Antibody variants against the sulfur relay protein DsrC

The target was DsrC, a small bacterial sulfur relay protein. The site addressed by the binder, an antibody Fv, was a surface of helices and loops on which hydrophobic side chains lay among charged ones. Every structure and every effect on binding described here was computed, and none was measured.

Target sequence: MQKVIAGYTVDVTQEGYLVNQSQWNKDIASEIAKELGIEDLTPGHWKVIEFLQKDFAETGKIPTIRRVNKVGNIGTQELYALFPEGPLLKATKIGGLSKPVSCV

Starting Fv: VH: EVQLVESGAEVKKPGSSVKVSCKASGGTFDEIYISWVRQAPGQGLEWMGRIVLPAGFARYAQKFQGRVTITADESTSTAYMELSSLRSEDTAVYYCAREIINNFNLYMAYWGQGTTVTVSS VL: QSALTQPASVSGSLGQSVTISCTGTSSDVGGIKAVSWYQQHPGKAPNLMIYDTNRASGVSNRFSGSKSGNTASLTISGLQAEDEADYYCSSGGLGKNSVFGGGTKLTVL

This is the structural model for those sequences.
Amino acid sequence: MQKVIAGYTVDVTQEGYLVNQSQWNKDIASEIAKELGIEDLTPGHWKVIEFLQKDFAETGKIPTIRRVNKVGNIGTQELYALFPEGPLLKATKIGGLSKPVSCV
Amino acid sequence: EVQLVESGAEVKKPGSSVKVSCKASGGTFDEIYISWVRQAPGQGLEWMGRIVLPAGFARYAQKFQGRVTITADESTSTAYMELSSLRSEDTAVYYCAREIINNFNLYMAYWGQGTTVTVSS
Amino acid sequence: QSALTQPASVSGSLGQSVTISCTGTSSDVGGIKAVSWYQQHPGKAPNLMIYDTNRASGVSNRFSGSKSGNTASLTISGLQAEDEADYYCSSGGLGKNSVFGGGTKLTVL
Repeated sequence: MQKVIAGYTVDVTQEGYLVNQSQWNKDIASEIAKELGIEDLTPGHWKVIEFLQKDFAETGKIPTIRRVNKVGNIGTQELYALFPEGPLLKATKIGGLSKPVSCV
Repeated sequence: EVQLVESGAEVKKPGSSVKVSCKASGGTFDEIYISWVRQAPGQGLEWMGRIVLPAGFARYAQKFQGRVTITADESTSTAYMELSSLRSEDTAVYYCAREIINNFNLYMAYWGQGTTVTVSS
Repeated sequence: QSALTQPASVSGSLGQSVTISCTGTSSDVGGIKAVSWYQQHPGKAPNLMIYDTNRASGVSNRFSGSKSGNTASLTISGLQAEDEADYYCSSGGLGKNSVFGGGTKLTVL
């Protein structure tokens, strides 16, 4: 389906994930972040988002918190300070990545 | 199988505090979200707050801000709810609930058995 | 005080259908926000029945959830005696406080 985010017409799933990652930009990310309760994306937020984008490009998967700690060198406390609830789920959507596959 | 077991019933005096525990078992989740919900006799459900493990970040309903403290012990997968300055209107059954996530929404899929707290002089 | 409004009671006859409404704001019901429904029998913990428009595991297909505008609805078809209970809607999400509706007592006639 189509949605207007930050003034751009983009293709999204029913759940609001970008279908076409080439449509992603930082203005879209900031607007999605506000919808998820994060008013401003700080350099710390971008560090997490950019790690997820890079890791997804290499693996095709969204990492666990453990992998973010180990490979991304981003501590659990740092991660939750930036994204207090659902950090990987929020950062994945903000970063224009696929919905995480989890059996939780 | 996900299970939540709460601590036993308590009788308290006004002005005191109560701390209810909720031990979670089962599942292999990166994160565990535990909400606390109370129900006074003959009344509806009231959400009190939520904590996430492993981080221990908690958020609280405005009504209970300042009186409730929700904590967790990750090593035992146990959440705690402490309510201070108890009054007779705090007499209620206190439930913990483990939430699941669907599209950024939280749903209370698993419930403890409830802990009856009676506040009387 | 709940921000989600439910009728205090509804009733229906055995075999009939009943619908329980839950009205809030667009941030509580509309958009990406979704409502869950809980059934509670006397003396028991609540039980998740519906999350958004999905039935929870083990819940009869007689229970269905829907939404339109700022109103979510729980529909129970083929009413049975055991459906007599209190029903609560709730809204909550990551980064947000949760809230319950005031509850609806369903009487099966």

Residues were numbered sequentially along each chain, without an antibody numbering scheme. Binder residues were labelled VH for the heavy chain and VL for the light chain.

In the starting model, VH Asp30 and Glu31 in CDR-H1 covered target Thr64, Ile65 and Tyr80, while VH Val52 and Ala55 in CDR-H2 also rested against that tyrosine. Target Glu85, in a loop, was met by both chains, with salt bridges to VH Arg50 and Arg59 and a hydrogen bond to the backbone of VL Gly95. From CDR-H3, VH Asn103 touched target Glu15, and VH Phe104 lay against target Leu36, Leu89, Lys90 and Lys93. This design was the first incumbent, meaning the best design so far, on which each trial was built and against which it was judged.

The first trial made the change VH p.Tyr33Phe in CDR-H1, and predicted affinity fell. The tyrosine had leaned on target Glu85 and formed a hydrogen bond with the backbone of target Gly86. Phenylalanine kept the ring but lacked the hydroxyl, so losing that bond was the likely cost. The variant could not be placed on the target with confidence, which left this explanation resting on the old contacts.

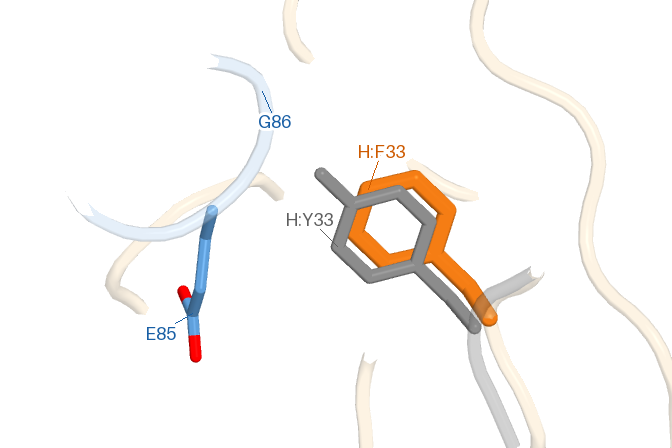
VH p.Tyr33Phe beside target Glu85 and Gly86, with the old side chain in gray, the new one in orange and target residues in blue. Throughout, dashed lines are the polar contacts of just the one model drawn; the text counts only contacts that most of the models share.

In the second trial, VL p.Lys33Asn in CDR-L1 gave a poorer predicted binder. The lysine had made no consistent contact with the target, and the variant yielded no reliable model of the complex. A positive charge was removed, but the contacts did not explain why that should matter.

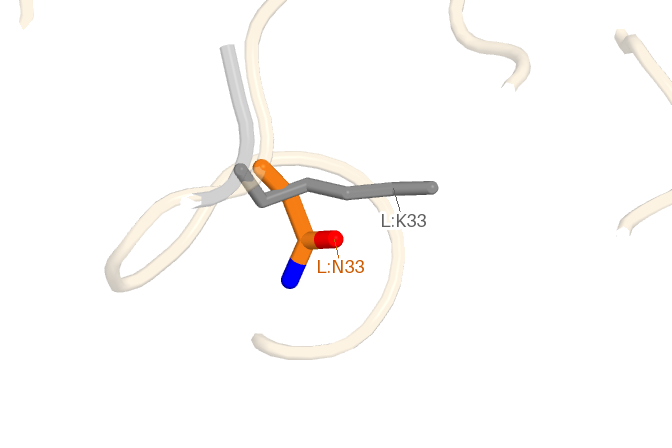
VL p.Lys33Asn, with no target residue near enough to be drawn.

The third trial, VH p.Ile100Trp in CDR-H3, left predicted affinity about the same. The isoleucine had only grazed target Val104, whereas the larger tryptophan settled against it. The added contact brought no evident benefit, and the incumbent was retained.

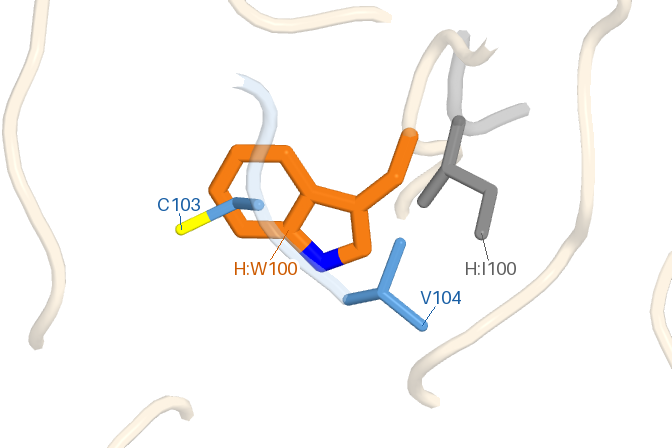
VH p.Ile100Trp with target Cys103 and Val104.

With VH p.Phe104Val, also in CDR-H3, the fourth trial came out behind in the prediction. The phenylalanine ring had spanned target Leu36, Leu89, Lys90 and Lys93. Such a patch can suit an aromatic ring, because lysines, like leucines, offer a hydrocarbon surface despite their charged tips. Valine was still hydrophobic but probably too small to cover it, although there was no trustworthy structure of the variant to check.

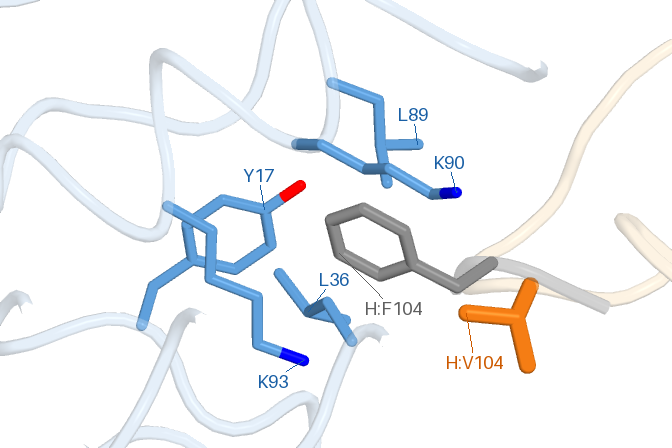
VH p.Phe104Val among target Tyr17, Leu36, Leu89, Lys90 and Lys93.

The fifth trial introduced VH p.Asp30Asn in CDR-H1, and predicted affinity fell. The aspartate had sat against target Thr64 and Ile65 and accepted a hydrogen bond from the Ile65 backbone. Asparagine was almost the same size but neutral, which suggested that a charged carboxylate was the better partner for this backbone. Where the asparagine would sit remained uncertain.

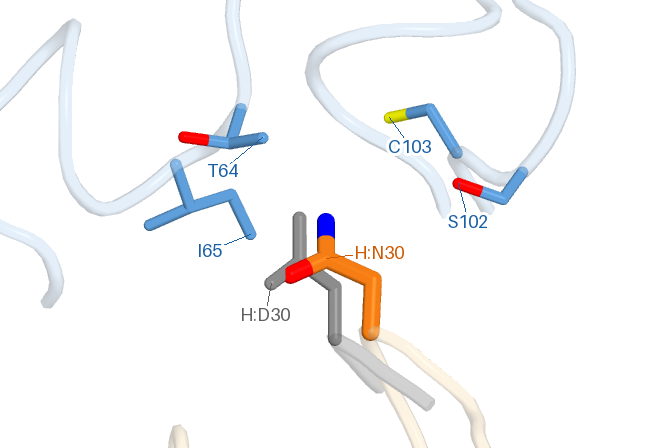
VH p.Asp30Asn near target Thr64, Ile65, Ser102 and Cys103.

The sixth trial's variant, VH p.Arg59Gln in CDR-H2, was a poorer predicted binder. The arginine had formed a salt bridge with target Glu85. Glutamine could offer hydrogen bonds but no positive charge, so weaker attraction to the glutamate was a plausible cause. The new complex was too uncertain for its contacts to be read.

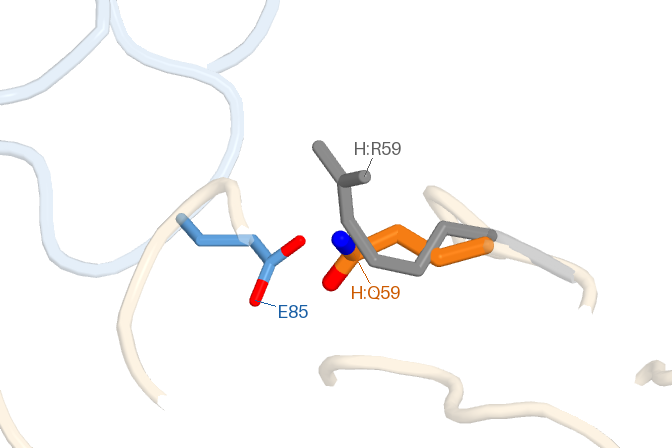
VH p.Arg59Gln with target Glu85, the variant laid onto the earlier design's pose.

In the seventh trial, VH p.Val52Tyr in CDR-H2 came out behind in the prediction. The compact valine had fitted against target Tyr80, and a much larger aromatic side chain may have crowded that spot, though no dependable model showed it. The starting design remained the incumbent.

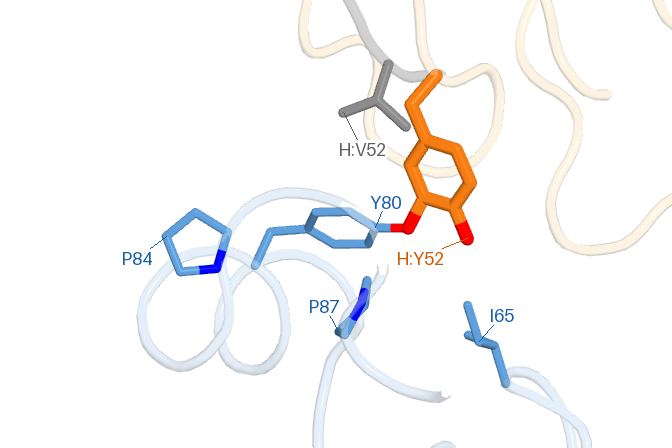
VH p.Val52Tyr with target Ile65, Tyr80, Pro84 and Pro87.

The eighth trial combined VH p.Phe57Thr in CDR-H2 with VL p.Leu94Ile in CDR-L3, and predicted affinity rose sharply. VH Phe57 had lain across target Pro84 and Glu85, while the threonine made no persistent contact. VL Leu94 had touched target Glu85 and Gly86, and the isoleucine kept only Glu85. These reduced contacts did not explain the gain. A small polar residue may have been easier to accommodate than a phenyl ring beside the charged loop, but neither change was tested alone, so neither could take the credit. Both passed into the new incumbent.

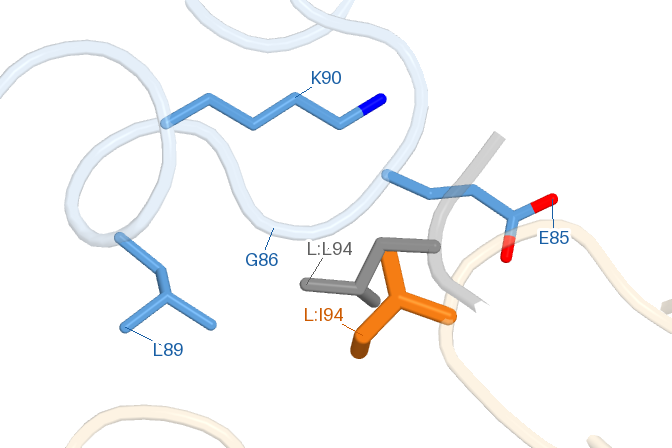
VL p.Leu94Ile with target Glu85, Gly86, Leu89 and Lys90.

The ninth trial paired VH p.Phe29Ser in CDR-H1 with the reversion VL p.Ile94Leu, and it came out ahead in the prediction. VH Phe29 had not engaged the target consistently. The serine lay against target Val104, and their backbones shared a hydrogen bond. Because that bond did not use the serine hydroxyl, the smaller residue may simply have let the loop approach differently. The restored VL Leu94 touched target Glu85 and Gly86 and made a backbone hydrogen bond to target Lys90.

Contacts shifted elsewhere too. VH Tyr33 regained its packing against target Glu85 and VH Arg50 its salt bridge to that residue, while the backbone of VH Ala55 bonded to target Gln77. In exchange, VH Asp30 lost contact with target Thr64, VH Glu31 lost contact with target Ile65, and the salt bridge from VH Arg59 disappeared. The gain could not be assigned to either change, and both were carried forward, alongside VH Thr57.

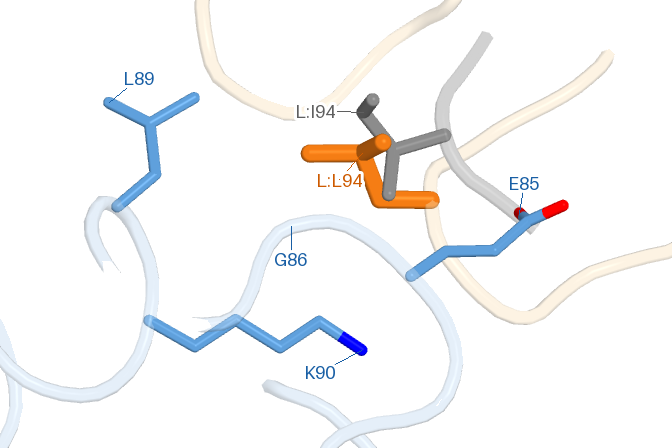
VL p.Ile94Leu with target Glu85, Gly86, Leu89 and Lys90.

Together, VH p.Gly27Ala in CDR-H1 and VH p.Ala55Ser in CDR-H2 made the tenth trial's variant a poorer predicted binder. VH Gly27 had brushed target Val104, and the alanine replacing it found no lasting contact. At VH position 55, serine still rested on target Tyr80, but the backbone hydrogen bond to target Gln77 was gone. The salt bridge between VH Arg59 and target Glu85 returned without rescuing the design. Losing glycine's flexibility or adding a hydroxyl beside the tyrosine ring could each have hurt, and neither change was kept.

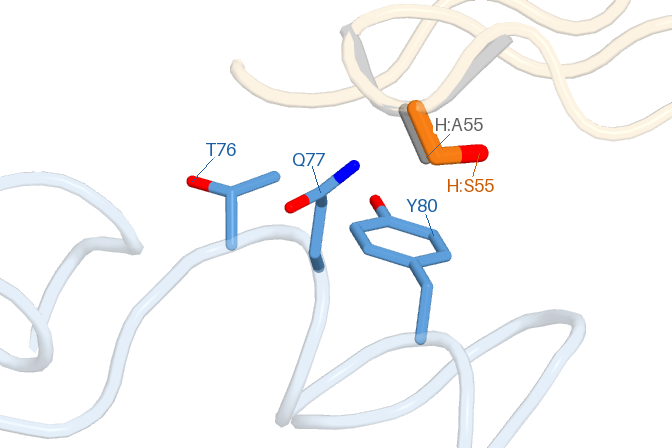
VH p.Ala55Ser beside target Thr76, Gln77 and Tyr80.

The eleventh trial made VH p.Val52Trp and VH p.Phe104Asp, and predicted affinity fell steeply. In the incumbent, VH Val52 met target Tyr80, and VH Phe104 covered target Tyr17, Leu36, Leu89, Lys90 and Lys93. The variant had no convincing placement on the target. Tryptophan may have been too bulky, as tyrosine had seemed to be, while aspartate would have put a charge against leucines, a cost that the nearby lysines might not repay. Both readings agreed with the earlier single changes, but their shares of the loss were unknown.

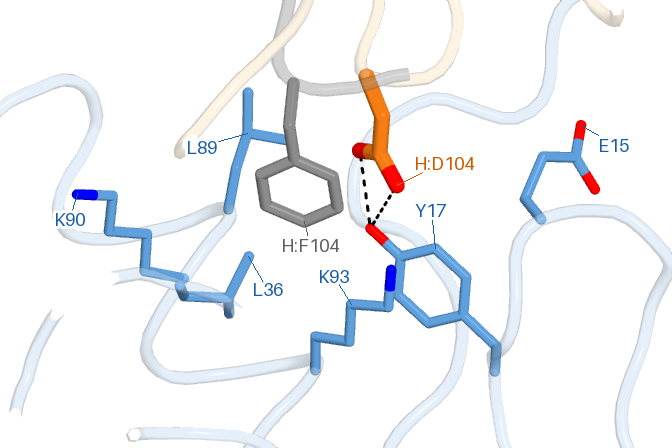
VH p.Phe104Asp among target Glu15, Tyr17, Leu36, Leu89, Lys90 and Lys93.

In the twelfth trial, VH p.Asp30Glu produced a better predicted binder. The incumbent's aspartate had touched target Ile65 and bonded to its backbone. Glutamate preserved those contacts, reached target Thr64 and added a hydrogen bond to the backbone of target Arg66. VH Pro54 also came into contact with target Thr76. Read alongside the asparagine variant, this suggested that the position benefited from a negative charge, and that an extra methylene let the carboxylate reach the backbone NH groups more effectively. The change joined the incumbent.

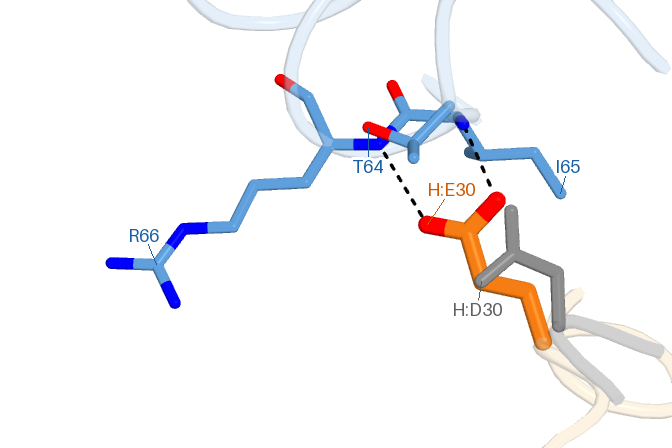
VH p.Asp30Glu with target Thr64, Ile65 and Arg66.

The thirteenth trial made VH p.Pro54Ile in CDR-H2, and predicted affinity rose. Proline and isoleucine touched the same target residues, Ile65, Thr76 and Tyr80, so the identity of the partners did not explain the difference. The branched hydrocarbon side chain may have filled this largely nonpolar surface more snugly, or removing proline's ring may have relaxed the loop. Nearby, VH Glu31 recovered its contact with target Ile65. This variant became the incumbent.

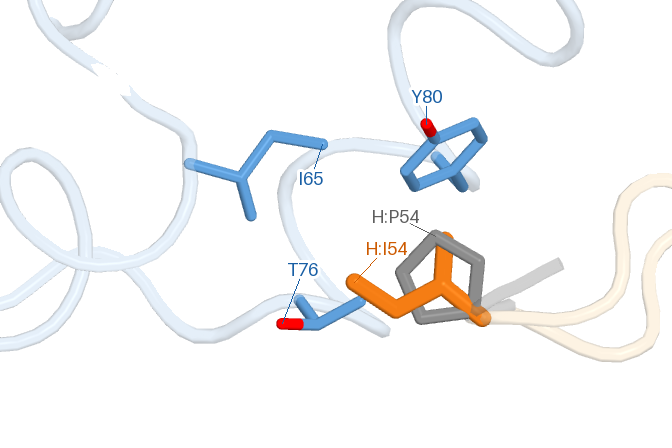
VH p.Pro54Ile with target Ile65, Thr76 and Tyr80.

With VH p.Glu31Ile in CDR-H1, the fourteenth trial came out far behind in the prediction. The glutamate had lain along target Ile65 and Tyr80 and formed a hydrogen bond with the tyrosine. Isoleucine retained only the Ile65 contact. The neighbouring VH Glu30 also lost its packing against target Thr64 and Ile65 and its bond to the Ile65 backbone. VH Glu31 therefore seemed both to engage the tyrosine and to help hold this stretch of the loop in place.

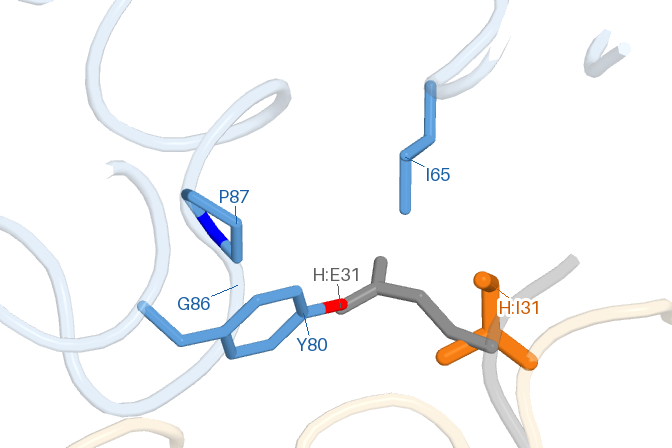
VH p.Glu31Ile with target Ile65, Tyr80, Gly86 and Pro87.

The fifteenth trial tested VH p.Glu31Met, which gave a far poorer predicted binder. Methionine resembled glutamate in being long and flexible, and might have covered target Ile65 and Tyr80, but it had no carboxylate to accept a strong hydrogen bond. No reliable arrangement of the complex emerged. Taken with the isoleucine result, this implied that hydrophobic contact could not replace the polar interaction with the tyrosine.

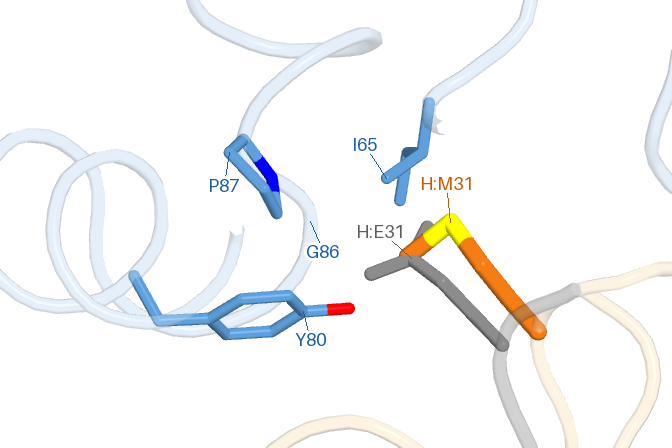
VH p.Glu31Met with target Ile65, Tyr80, Gly86 and Pro87.

The best design overall was the incumbent from the thirteenth trial, a far better predicted binder than the start, with a confidently modelled interface. It carried VH p.Phe29Ser, p.Asp30Glu, p.Pro54Ile and p.Phe57Thr, while VL had returned to its starting sequence. In its model, VH Thr57 touched target Pro84 and VH Ile101 touched target Leu89. The earlier contact between VH Ser29 and target Val104 was no longer among the steady ones, a reason for caution in using it to explain the ninth trial.

Final Fv: VH: EVQLVESGAEVKKPGSSVKVSCKASGGTSEEIYISWVRQAPGQGLEWMGRIVLIAGTARYAQKFQGRVTITADESTSTAYMELSSLRSEDTAVYYCAREIINNFNLYMAYWGQGTTVTVSS VL: QSALTQPASVSGSLGQSVTISCTGTSSDVGGIKAVSWYQQHPGKAPNLMIYDTNRASGVSNRFSGSKSGNTASLTISGLQAEDEADYYCSSGGLGKNSVFGGGTKLTVL

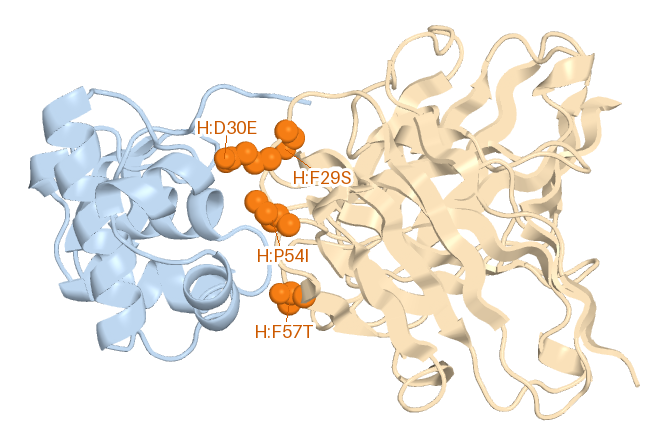
The whole final complex, with the target in pale blue, the binder in pale orange and side chains that differ from the start as orange spheres.

For this site on DsrC, the predictions favored glutamates at VH positions 30 and 31, the first reaching the backbone of target Ile65 and Arg66 and the second bonding to target Tyr80. Around that tyrosine they favored aliphatic side chains, with a compact VH Val52, a fuller VH Ile54 and, less certainly, VH Ala55. The target loop at Glu85 and Gly86 was served by the hydroxyl-bearing VH Tyr33, by VL Leu94 and Gly95, and by positive charge. VH Arg50 supplied the final salt bridge, and arginine was preferred to glutamine at VH position 59 even though its own bridge came and went. The patch around target Leu36 and Leu89 suited a large hydrophobic ring at VH position 104.

Small polar residues at VH positions 29 and 57 accompanied predicted gains, though only in paired changes. The predictions argued against replacing either CDR-H1 carboxylate with a neutral side chain, removing the hydroxyl of VH Tyr33, placing a bulky aromatic at VH position 52, or putting a small or acidic residue in place of VH Phe104. They also favored keeping VL Lys33, for reasons the contacts did not reveal.